Scientist: The target is the cellulose biosynthesis protein BcsD from Halomonadaceae, and the binder is a nanobody. Each chain is numbered sequentially as shown.
Target: MTNPNVDTQTYLAYYTQDHCSPQWQRFLTLMFDELLTQADHEGATGFLRHIGSRLAAEWPLGEYDTLEALERSVNDALRQLDWGWVAIRPQDNHLVIQHYAFPIPSTSETSLEQSFQAVSAVLEGVYSTWINEQGGSEKTPLRCVDTNVTLRSLTFHYGR
Starting nanobody: EVQLVESGGGLVQAGESLRLSCAASGSIRAIYEVGWYRQPPGKQREGVAAILSRGGLEYAESVKGRFAISKANAKNTVYLQMNSLRPEDTAVYYCKVKTLNGDYWGQGTQVTVSS

Predicted starting complex, target first:
Amino acid sequence: MTNPNVDTQTYLAYYTQDHCSPQWQRFLTLMFDELLTQADHEGATGFLRHIGSRLAAEWPLGEYDTLEALERSVNDALRQLDWGWVAIRPQDNHLVIQHYAFPIPSTSETSLEQSFQAVSAVLEGVYSTWINEQGGSEKTPLRCVDTNVTLRSLTFHYGR
Amino acid sequence: EVQLVESGGGLVQAGESLRLSCAASGSIRAIYEVGWYRQPPGKQREGVAAILSRGGLEYAESVKGRFAISKANAKNTVYLQMNSLRPEDTAVYYCKVKTLNGDYWGQGTQVTVSS
């Protein structure tokens, strides 16, 4: 018979929790907490953006003729990193990058907000670097403009 | 320095057809929309036809059923087939490519439709 302490939602949460290894959760939660509490906010996010840019530089995508092909390449890289997936949509004066299912490290609810801030900065660096491969300008801003804790999603704007 | 080069313009009689072509002089990255615009004499530039992100097609009402936009992926070339031309189609026709990093415009090609 089924274990009375396991319902369907608890069972699914247990398996999806294994998706984010204990080393990832514990080490990065502490690292993000230390960075965000020991340095000023601008210094911490600048450092994290730099880490993201270094990661992307070591994982170059190559150049693509269409935005759809670039999106597929980004998603191939994210799949290999187990970092979820993105949808990229052009708007009139900026590009919207919607990132879903990033494994946000957290050991408590209080660390979750900090980890969203840290991951946002890392991904700003990643996406800036990958976009510059396509001939983009470093002067064009890329910023996280929204986070959704329930969906584990982050929204970035590239452009004005 | 990438340039868009239009070709295929000229003088034709009403009812005839023309096919415009647009090719890039080099590589353009992260394209999400290609299209044709026109500027009739003494009027503002207006959209004519576009291939949108993910392949949807748009046309101005005045050209629906007469004009067809297409592209040849192997040649990185965009076409505008213009059938049943009318004197009011007389304009300078421009190719435009929208990309992640900005828009590119061609220099234009004159299309003149005589009665």
């Amino acid at each position: 018979m089924t274990n009375p302490n396991v319902d369907t939602q608890t069972y699914l949460a247990y398996y999806t929790q294994d998706h984010c290894s204990p080393q990832w959760q514990r080490f990065l939660t502490l690292m993000f907490d230390e960075l965000l509490t020991q340095a000023d906010h601008e210094g911490a996010t600048g450092f994290l953006r730099h880490i993201g840019s270094r990661l992307a530089a070591e994982w170059p995508l190559g150049e693509y003729d269409t935005l759809e092909a670039l999106e597929r390449s980004v998603n191939d890289a994210l799949r290999q990193l187990d970092w979820g997936w993105v949808a990229i949509r052009p708007q009139d004066n900026h590009l919207v990058i919607q990132h879903y299912a990033f494994p946000i490290p957290s050991t408590s609810e209080t660390s979750l907000e900090q980890s969203f801030q840290a991951v946002s900065a890392v991904l700003e660096g990643v996406y800036s670097t990958w976009i510059n491969e396509q001939g983009g300008s470093e002067k064009t801003p890329l910023r996280c403009v929204d986070t959704n804790v329930t969906l584990r999603s982050l929204t970035f704007h590239y452009g004005r | 320095e990438v340039q868009l080069v239009e070709s295929g313009g000229g003088l034709v009689q009403a009812g005839e057809s023309l096919r415009l072509s647009c090719a890039a002089s080099g590589s353009i990255r992260a394209i999400y929309e290609v299209g044709w615009y026109r500027q009739p004499p003494g009027k503002q530039r207006e959209g004519v036809a576009a291939i949108l992100s993910r392949g949807g097609l748009e046309y101005a009402e005045s050209v629906k059923g007469r004009f067809a936009i297409s592209k040849a992926n192997a040649k990185n070339t965009v076409y505008l087939q213009m059938n049943s031309l009318r004197p009011e189609d007389t304009a300078v026709y421009y190719c435009k490519v929208k990309t992640l990093n900005g828009d590119y415009w061609g220099q234009g090609t004159q299309v003149t439709v005589s009665s």
How does this starting design sit on the target?

Colleague: Through all three of its loops. In CDR1, Arg29 forms salt bridges with the target's Glu63 and Asp65, Ala30 and Ile31 hydrogen-bond backbone to backbone along the target's Tyr64 to Leu67, and Tyr32 rests on Leu67 and Pro90. In CDR2, Arg54 pairs with the target's Glu71. In CDR3, Leu100 sits against Leu95, Ile131 and Tyr158, while Asn101 hydrogen-bonds to Tyr158 and to the backbone of Gln134. All of this is modelled: the structures and the direction of every binding change are computer predictions, and no measurement has confirmed them.

Scientist: Take that design as the template. If isoleucine replaces Arg54 and aspartate replaces Asn101, would you call the result a stronger or weaker binder?

Colleague: Weaker, by a wide predicted margin, so the template stays. Arg54 pairs with the target's Glu71 and lies against Glu68; Asn101 holds Gln134 and Tyr158. The variant has no reliable modelled placement, so its new contacts can't be read. A likely factor is that isoleucine has no charge to offer Glu71, though the two substitutions aren't separated.

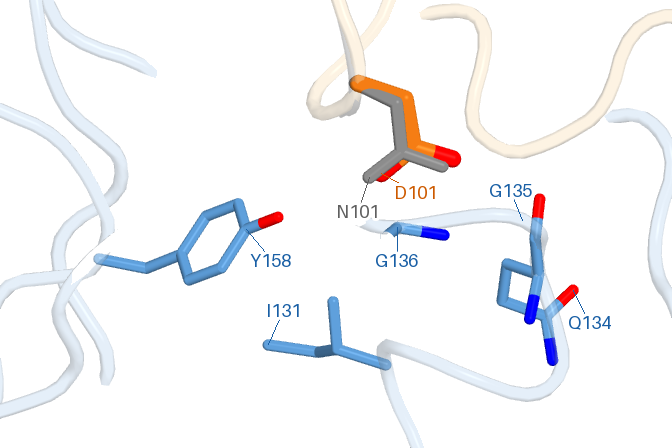
Aspartate in place of Asn101 (old side chain gray, new one orange), laid onto the earlier design's pose, near the target's Ile131, Gln134, Gly135, Gly136 and Tyr158 (blue). The close-ups each come from a single predicted structure, whose polar contacts are dashed; the text counts only contacts that most of the models share.

Scientist: Next, asparagine in place of Arg29, tyrosine in place of Ala30 and glutamate in place of Ser53. How does that design compare with the template?

Colleague: It is predicted to bind much worse, and the template is unchanged. Arg29 gives up its salt bridges to the target's Glu63 and Asp65, and Ser53 had only a glancing contact with Glu68 and Pro90. The model can't settle where the variant sits. Charge probably matters: one positive group goes and a negative one arrives beside an acidic patch.

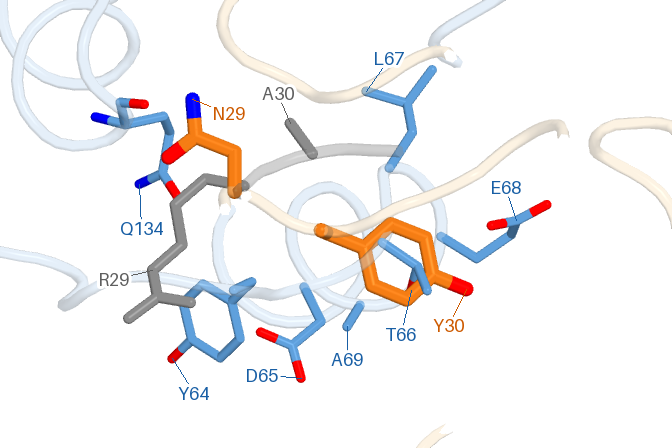
Asparagine in place of Arg29 and tyrosine in place of Ala30, laid onto the earlier design's pose, with the target's Glu63-side neighbours Tyr64, Asp65, Leu67, Glu68 and Gln134.

Scientist: What happens to binding if threonine replaces both Ser53 and Leu100?

Colleague: Nothing much; it's predicted to be roughly unchanged, and the template stays. Thr53 now rests on the target's Pro90. Thr100 keeps Leu95 but loses Ile131 and Tyr158, as expected of a smaller, more polar side chain. Ala30 also picks up contact with Gln134. Small gains may offset the loss.

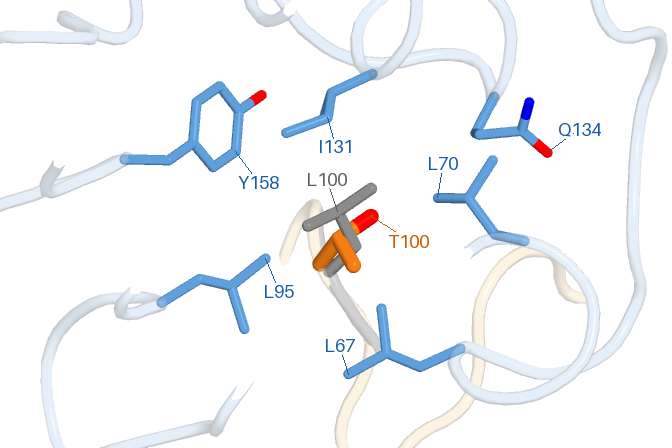
Threonine in place of Leu100, near the target's Leu95, Ile131, Gln134 and Tyr158.

Scientist: Someone here argues that histidine in place of Ala30 with methionine in place of Ile31 binds more poorly than the template. Is that so?

Colleague: Yes, much more poorly in the prediction, so the template holds. Both residues meet the target through backbone hydrogen bonds, Ala30 with Tyr64 and Asp65, Ile31 with Asp65 and Leu67. No dependable placement emerges for the variant. Histidine is far bulkier than alanine, which may disturb this close-lying strand.

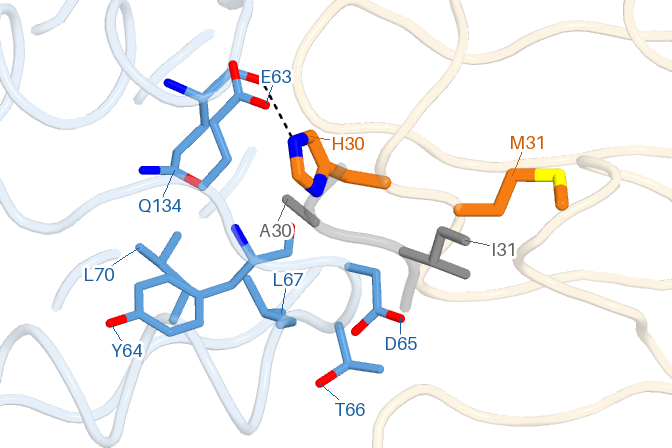
Histidine in place of Ala30 and methionine in place of Ile31, near the target's Tyr64, Asp65, Thr66, Leu67 and Gln134.

Scientist: If tyrosine replaces Arg29 and arginine replaces Tyr32, is the result stronger or weaker?

Colleague: Weaker, and the predicted drop is large; the template remains. Arg29 loses its charge pairing with the target's Glu63 and Asp65, and Tyr32 leaves Leu67 and Pro90. The variant's pose is too uncertain to show what replaces them. Position 32 faces greasy residues, a poor setting for a charged side chain, I'd infer.

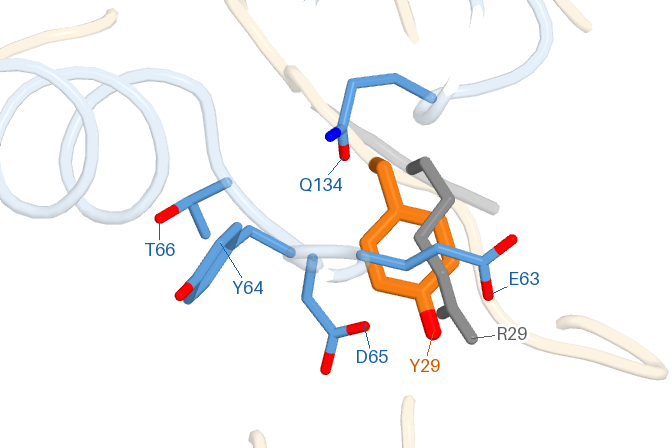
Tyrosine in place of Arg29, laid onto the earlier design's pose, near the target's Glu63, Tyr64, Asp65 and Gln134.

Scientist: And leucine in place of Arg29 with tryptophan in place of Tyr32: how does it compare with the template?

Colleague: Far worse, according to the prediction, and the template is kept. Leu29 can't form salt bridges with the target's Glu63 and Asp65, which is the plainest candidate reason. Trp32 stays aromatic but is larger than the tyrosine that rested on Leu67 and Pro90. Again the modelled position can't be trusted, and the two effects can't be split.

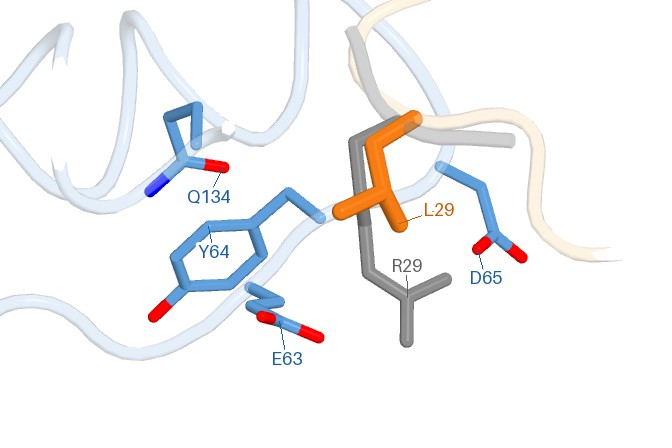
Leucine in place of Arg29, near the target's Glu63, Tyr64, Asp65 and Gln134.

Scientist: What does binding do if valine replaces both Ile28 and Ala30?

Colleague: It gets weaker in the prediction, plainly though not drastically, so the template stands. Ile28 only grazes the target's Asp65, whereas Ala30 makes backbone hydrogen bonds with Tyr64 and Asp65. With the variant's pose unsettled, I can only suggest that valine's extra bulk at position 30 is unwelcome.

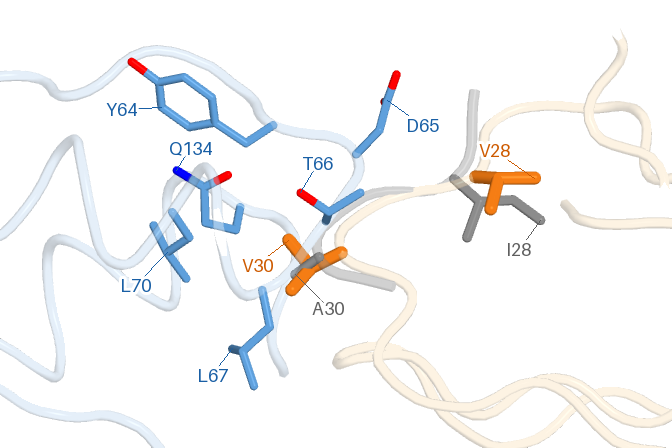
Valine in place of Ile28 and of Ala30, near the target's Tyr64, Asp65, Thr66, Leu67 and Gln134.

Scientist: A colleague of mine expects serine in place of Ile31 with leucine in place of Tyr32 to bind worse than the template. Do you agree?

Colleague: I do; the predicted loss is large, and the template doesn't change. Ile31 has its backbone bonded to the target's Asp65 and Leu67, and Tyr32 covers Leu67 and Pro90. The model doesn't place the variant with confidence. Leucine is greasy but lacks the flat ring of tyrosine, which may be part of it.

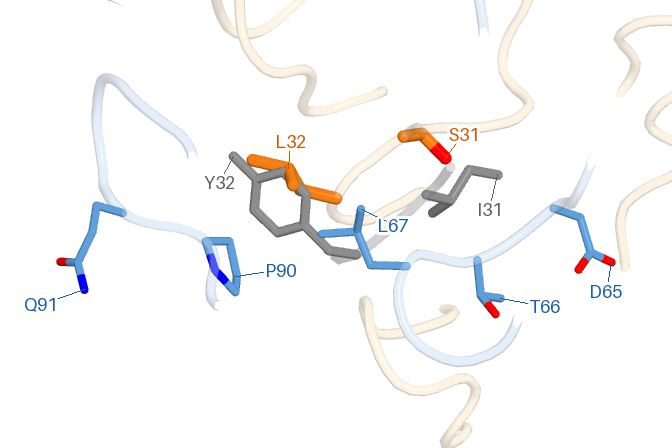
Serine in place of Ile31 and leucine in place of Tyr32, near the target's Asp65, Thr66, Leu67 and Pro90.

Scientist: With leucine in place of Ala30 and valine in place of Ile31, stronger or weaker?

Colleague: Weaker, again by a wide predicted margin, and the template is retained. These two residues supply the backbone hydrogen bonds to the target's Tyr64, Asp65 and Leu67, and no firm pose shows whether they survive. Ile31 to valine is a mild change, so the larger side chain at position 30 is the likelier problem, though that isn't isolated.

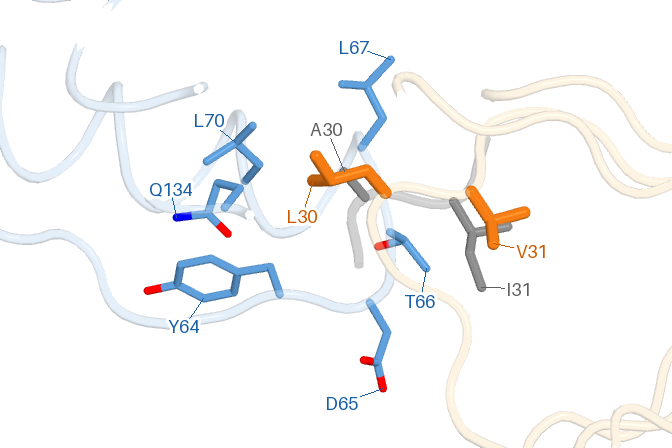
Leucine in place of Ala30 and valine in place of Ile31, near the target's Tyr64, Asp65, Thr66, Leu67 and Gln134.

Scientist: Now three together: tryptophan in place of Ile31, tyrosine in place of Ser53 and leucine in place of Asn101. How does that design compare?

Colleague: It is predicted to bind better, and it becomes the template with all three substitutions. Trp31 keeps the backbone bonds and adds a side-chain hydrogen bond to the backbone of the target's Asp65. Tyr53 covers Leu67, Glu68 and Pro90 and hydrogen-bonds to Glu71. Leu101 loses Asn101's hydrogen bonds and touches Gly135 instead. The added aromatic surface plausibly outweighs that loss, but no single substitution can be credited.

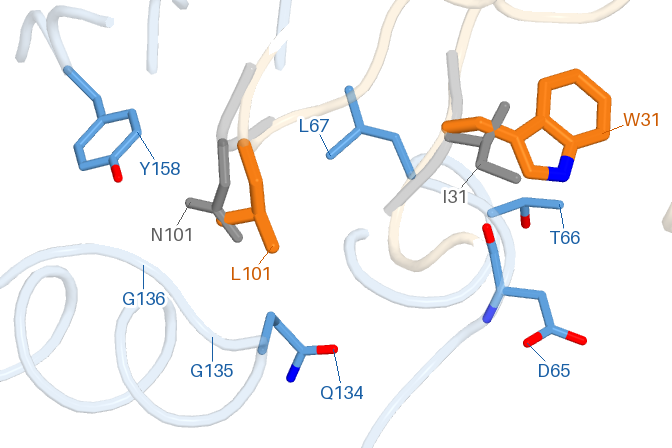
Tryptophan in place of Ile31 and leucine in place of Asn101, near the target's Asp65, Thr66, Gln134, Gly135 and Tyr158.

Scientist: On that new template, what happens if proline replaces Tyr53 and arginine replaces Asp103?

Colleague: Binding gets much weaker in the prediction, so the template stays. Pro53 keeps only a faint touch on the target's Glu68. Asp103 gives up a salt bridge with Arg160, while Arg103 reaches the backbone of Gln91 and Asp92. Arg54 also gains a salt bridge with Glu68. Those gains apparently don't make up for the lost ring and ion pair.

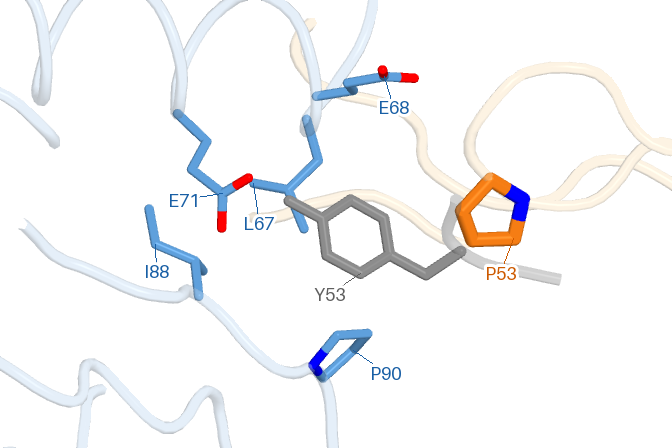
Proline in place of Tyr53, near the target's Leu67, Glu68, Glu71, Ile88 and Pro90.

Scientist: Would phenylalanine in place of Tyr53, with arginine in place of Leu101, bind more poorly than the template, as some here think?

Colleague: No, it's predicted to bind more strongly, and both substitutions carry forward. Phe53 keeps the contacts with the target's Leu67, Glu68 and Pro90 but drops the hydrogen bond to Glu71. Arg101 still lies on Gly135 and adds a hydrogen bond to its backbone. The ring seems to matter more than the hydroxyl at 53, though the gain may come from Arg101.

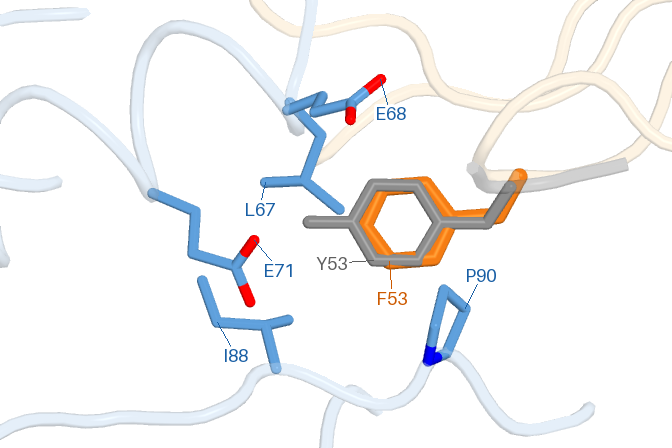
Phenylalanine in place of Tyr53, near the target's Leu67, Glu68, Glu71, Ile88 and Pro90.

Scientist: If tyrosine replaces Arg54 and asparagine returns in place of Arg101, is that stronger or weaker?

Colleague: Weaker, with a large predicted drop; the template is untouched. In it, Arg54 pairs with the target's Glu71 and hydrogen-bonds to the backbone of Ile88, and Arg101 holds Gly135. The variant's placement is unreliable. Tyrosine can't replace the positive charge facing Glu71, which probably contributes.

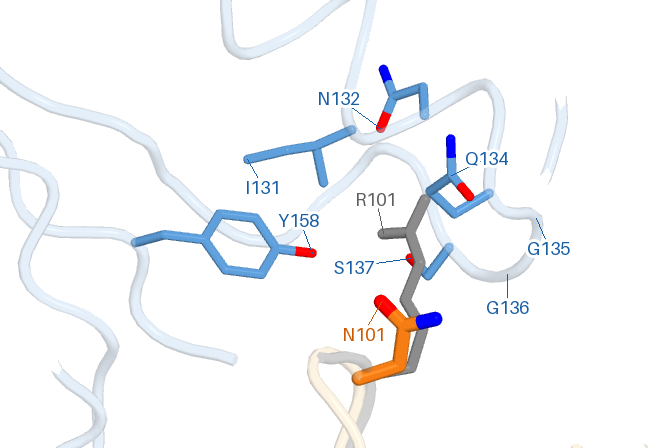
Asparagine in place of Arg101, laid onto the earlier design's pose, near the target's Ile131, Gln134, Gly135, Gly136 and Tyr158.

Scientist: How does lysine in place of Glu58, with alanine in place of Thr99, compare with the template?

Colleague: Better, the prediction says, and both substitutions join the template. The contacts don't explain it: position 58 has no steady contact with the target before or after, and Thr99 merely brushed Arg160, a touch that alanine loses.

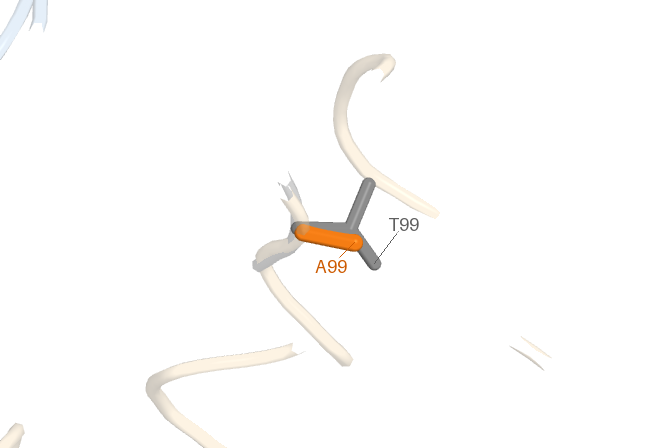
Alanine in place of Thr99, with no target residue close enough to be drawn.

Scientist: What happens to binding if isoleucine returns in place of Trp31 and histidine replaces Arg101?

Colleague: It improves in the prediction, and this design becomes the template. Ile31 keeps the backbone bonds to the target's Asp65 and Leu67 but loses tryptophan's extra contacts. His101 hydrogen-bonds to Tyr158 and to the backbone of Ile131 and Gly136, and lies against Gln134. That richer set of polar contacts at 101 may outweigh the loss at 31.

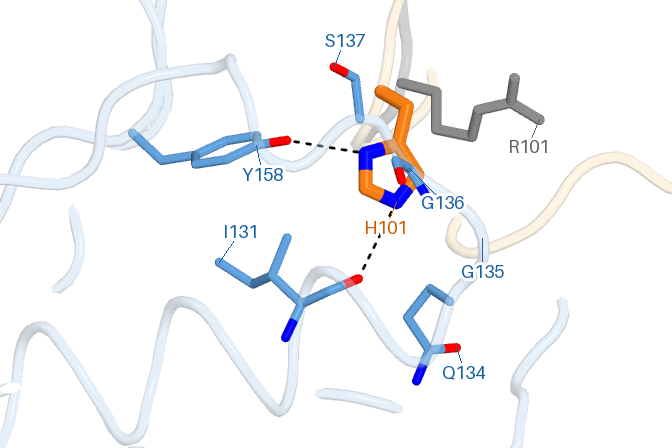
Histidine in place of Arg101, near the target's Ile131, Gln134, Gly135, Gly136 and Tyr158.

Scientist: So which design is best overall?

Colleague: That one, predicted to bind far better than the starting design and with a confidently modelled interface. It differs from the start by phenylalanine at 53, lysine at 58, alanine at 99 and histidine at 101.
Best design: EVQLVESGGGLVQAGESLRLSCAASGSIRAIYEVGWYRQPPGKQREGVAAILFRGGLKYAESVKGRFAISKANAKNTVYLQMNSLRPEDTAVYYCKVKALHGDYWGQGTQVTVSS

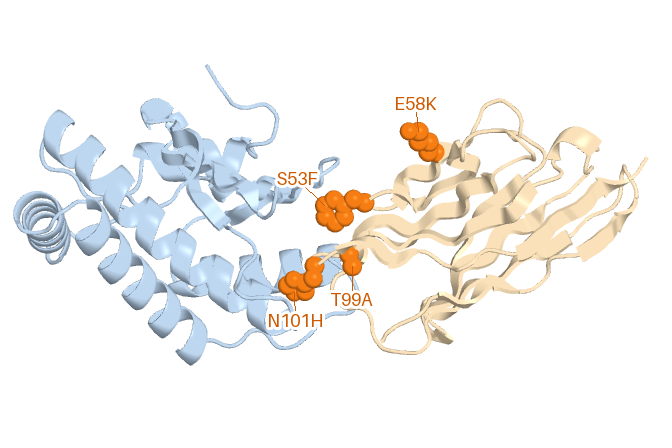
The whole final complex, target pale blue and nanobody pale orange, with the side chains that differ from the start as orange spheres.

Scientist: What, then, does this target want from a binder?

Colleague: The predictions favor positive charge at 29 and 54, facing the target's Glu63, Asp65 and Glu71; every design that replaces either arginine falls sharply, though always with a companion substitution. They favor a small residue at 30, since all four larger ones tried sit in weaker designs, and tyrosine at 32, where arginine, tryptophan and leucine all accompany large losses. At 31, isoleucine suffices: tryptophan appears in improved designs but isn't needed. Position 53 suits an aromatic ring over Leu67 and Pro90; threonine is merely neutral, and glutamate and proline are best avoided. Position 101 tolerates variety, with histidine making the fullest contacts, while aspartate appears only in a much weaker design. Leucine at 100 fills a greasy spot, but the evidence that it's essential is thin. The benefit linked to positions 58 and 99 remains unexplained.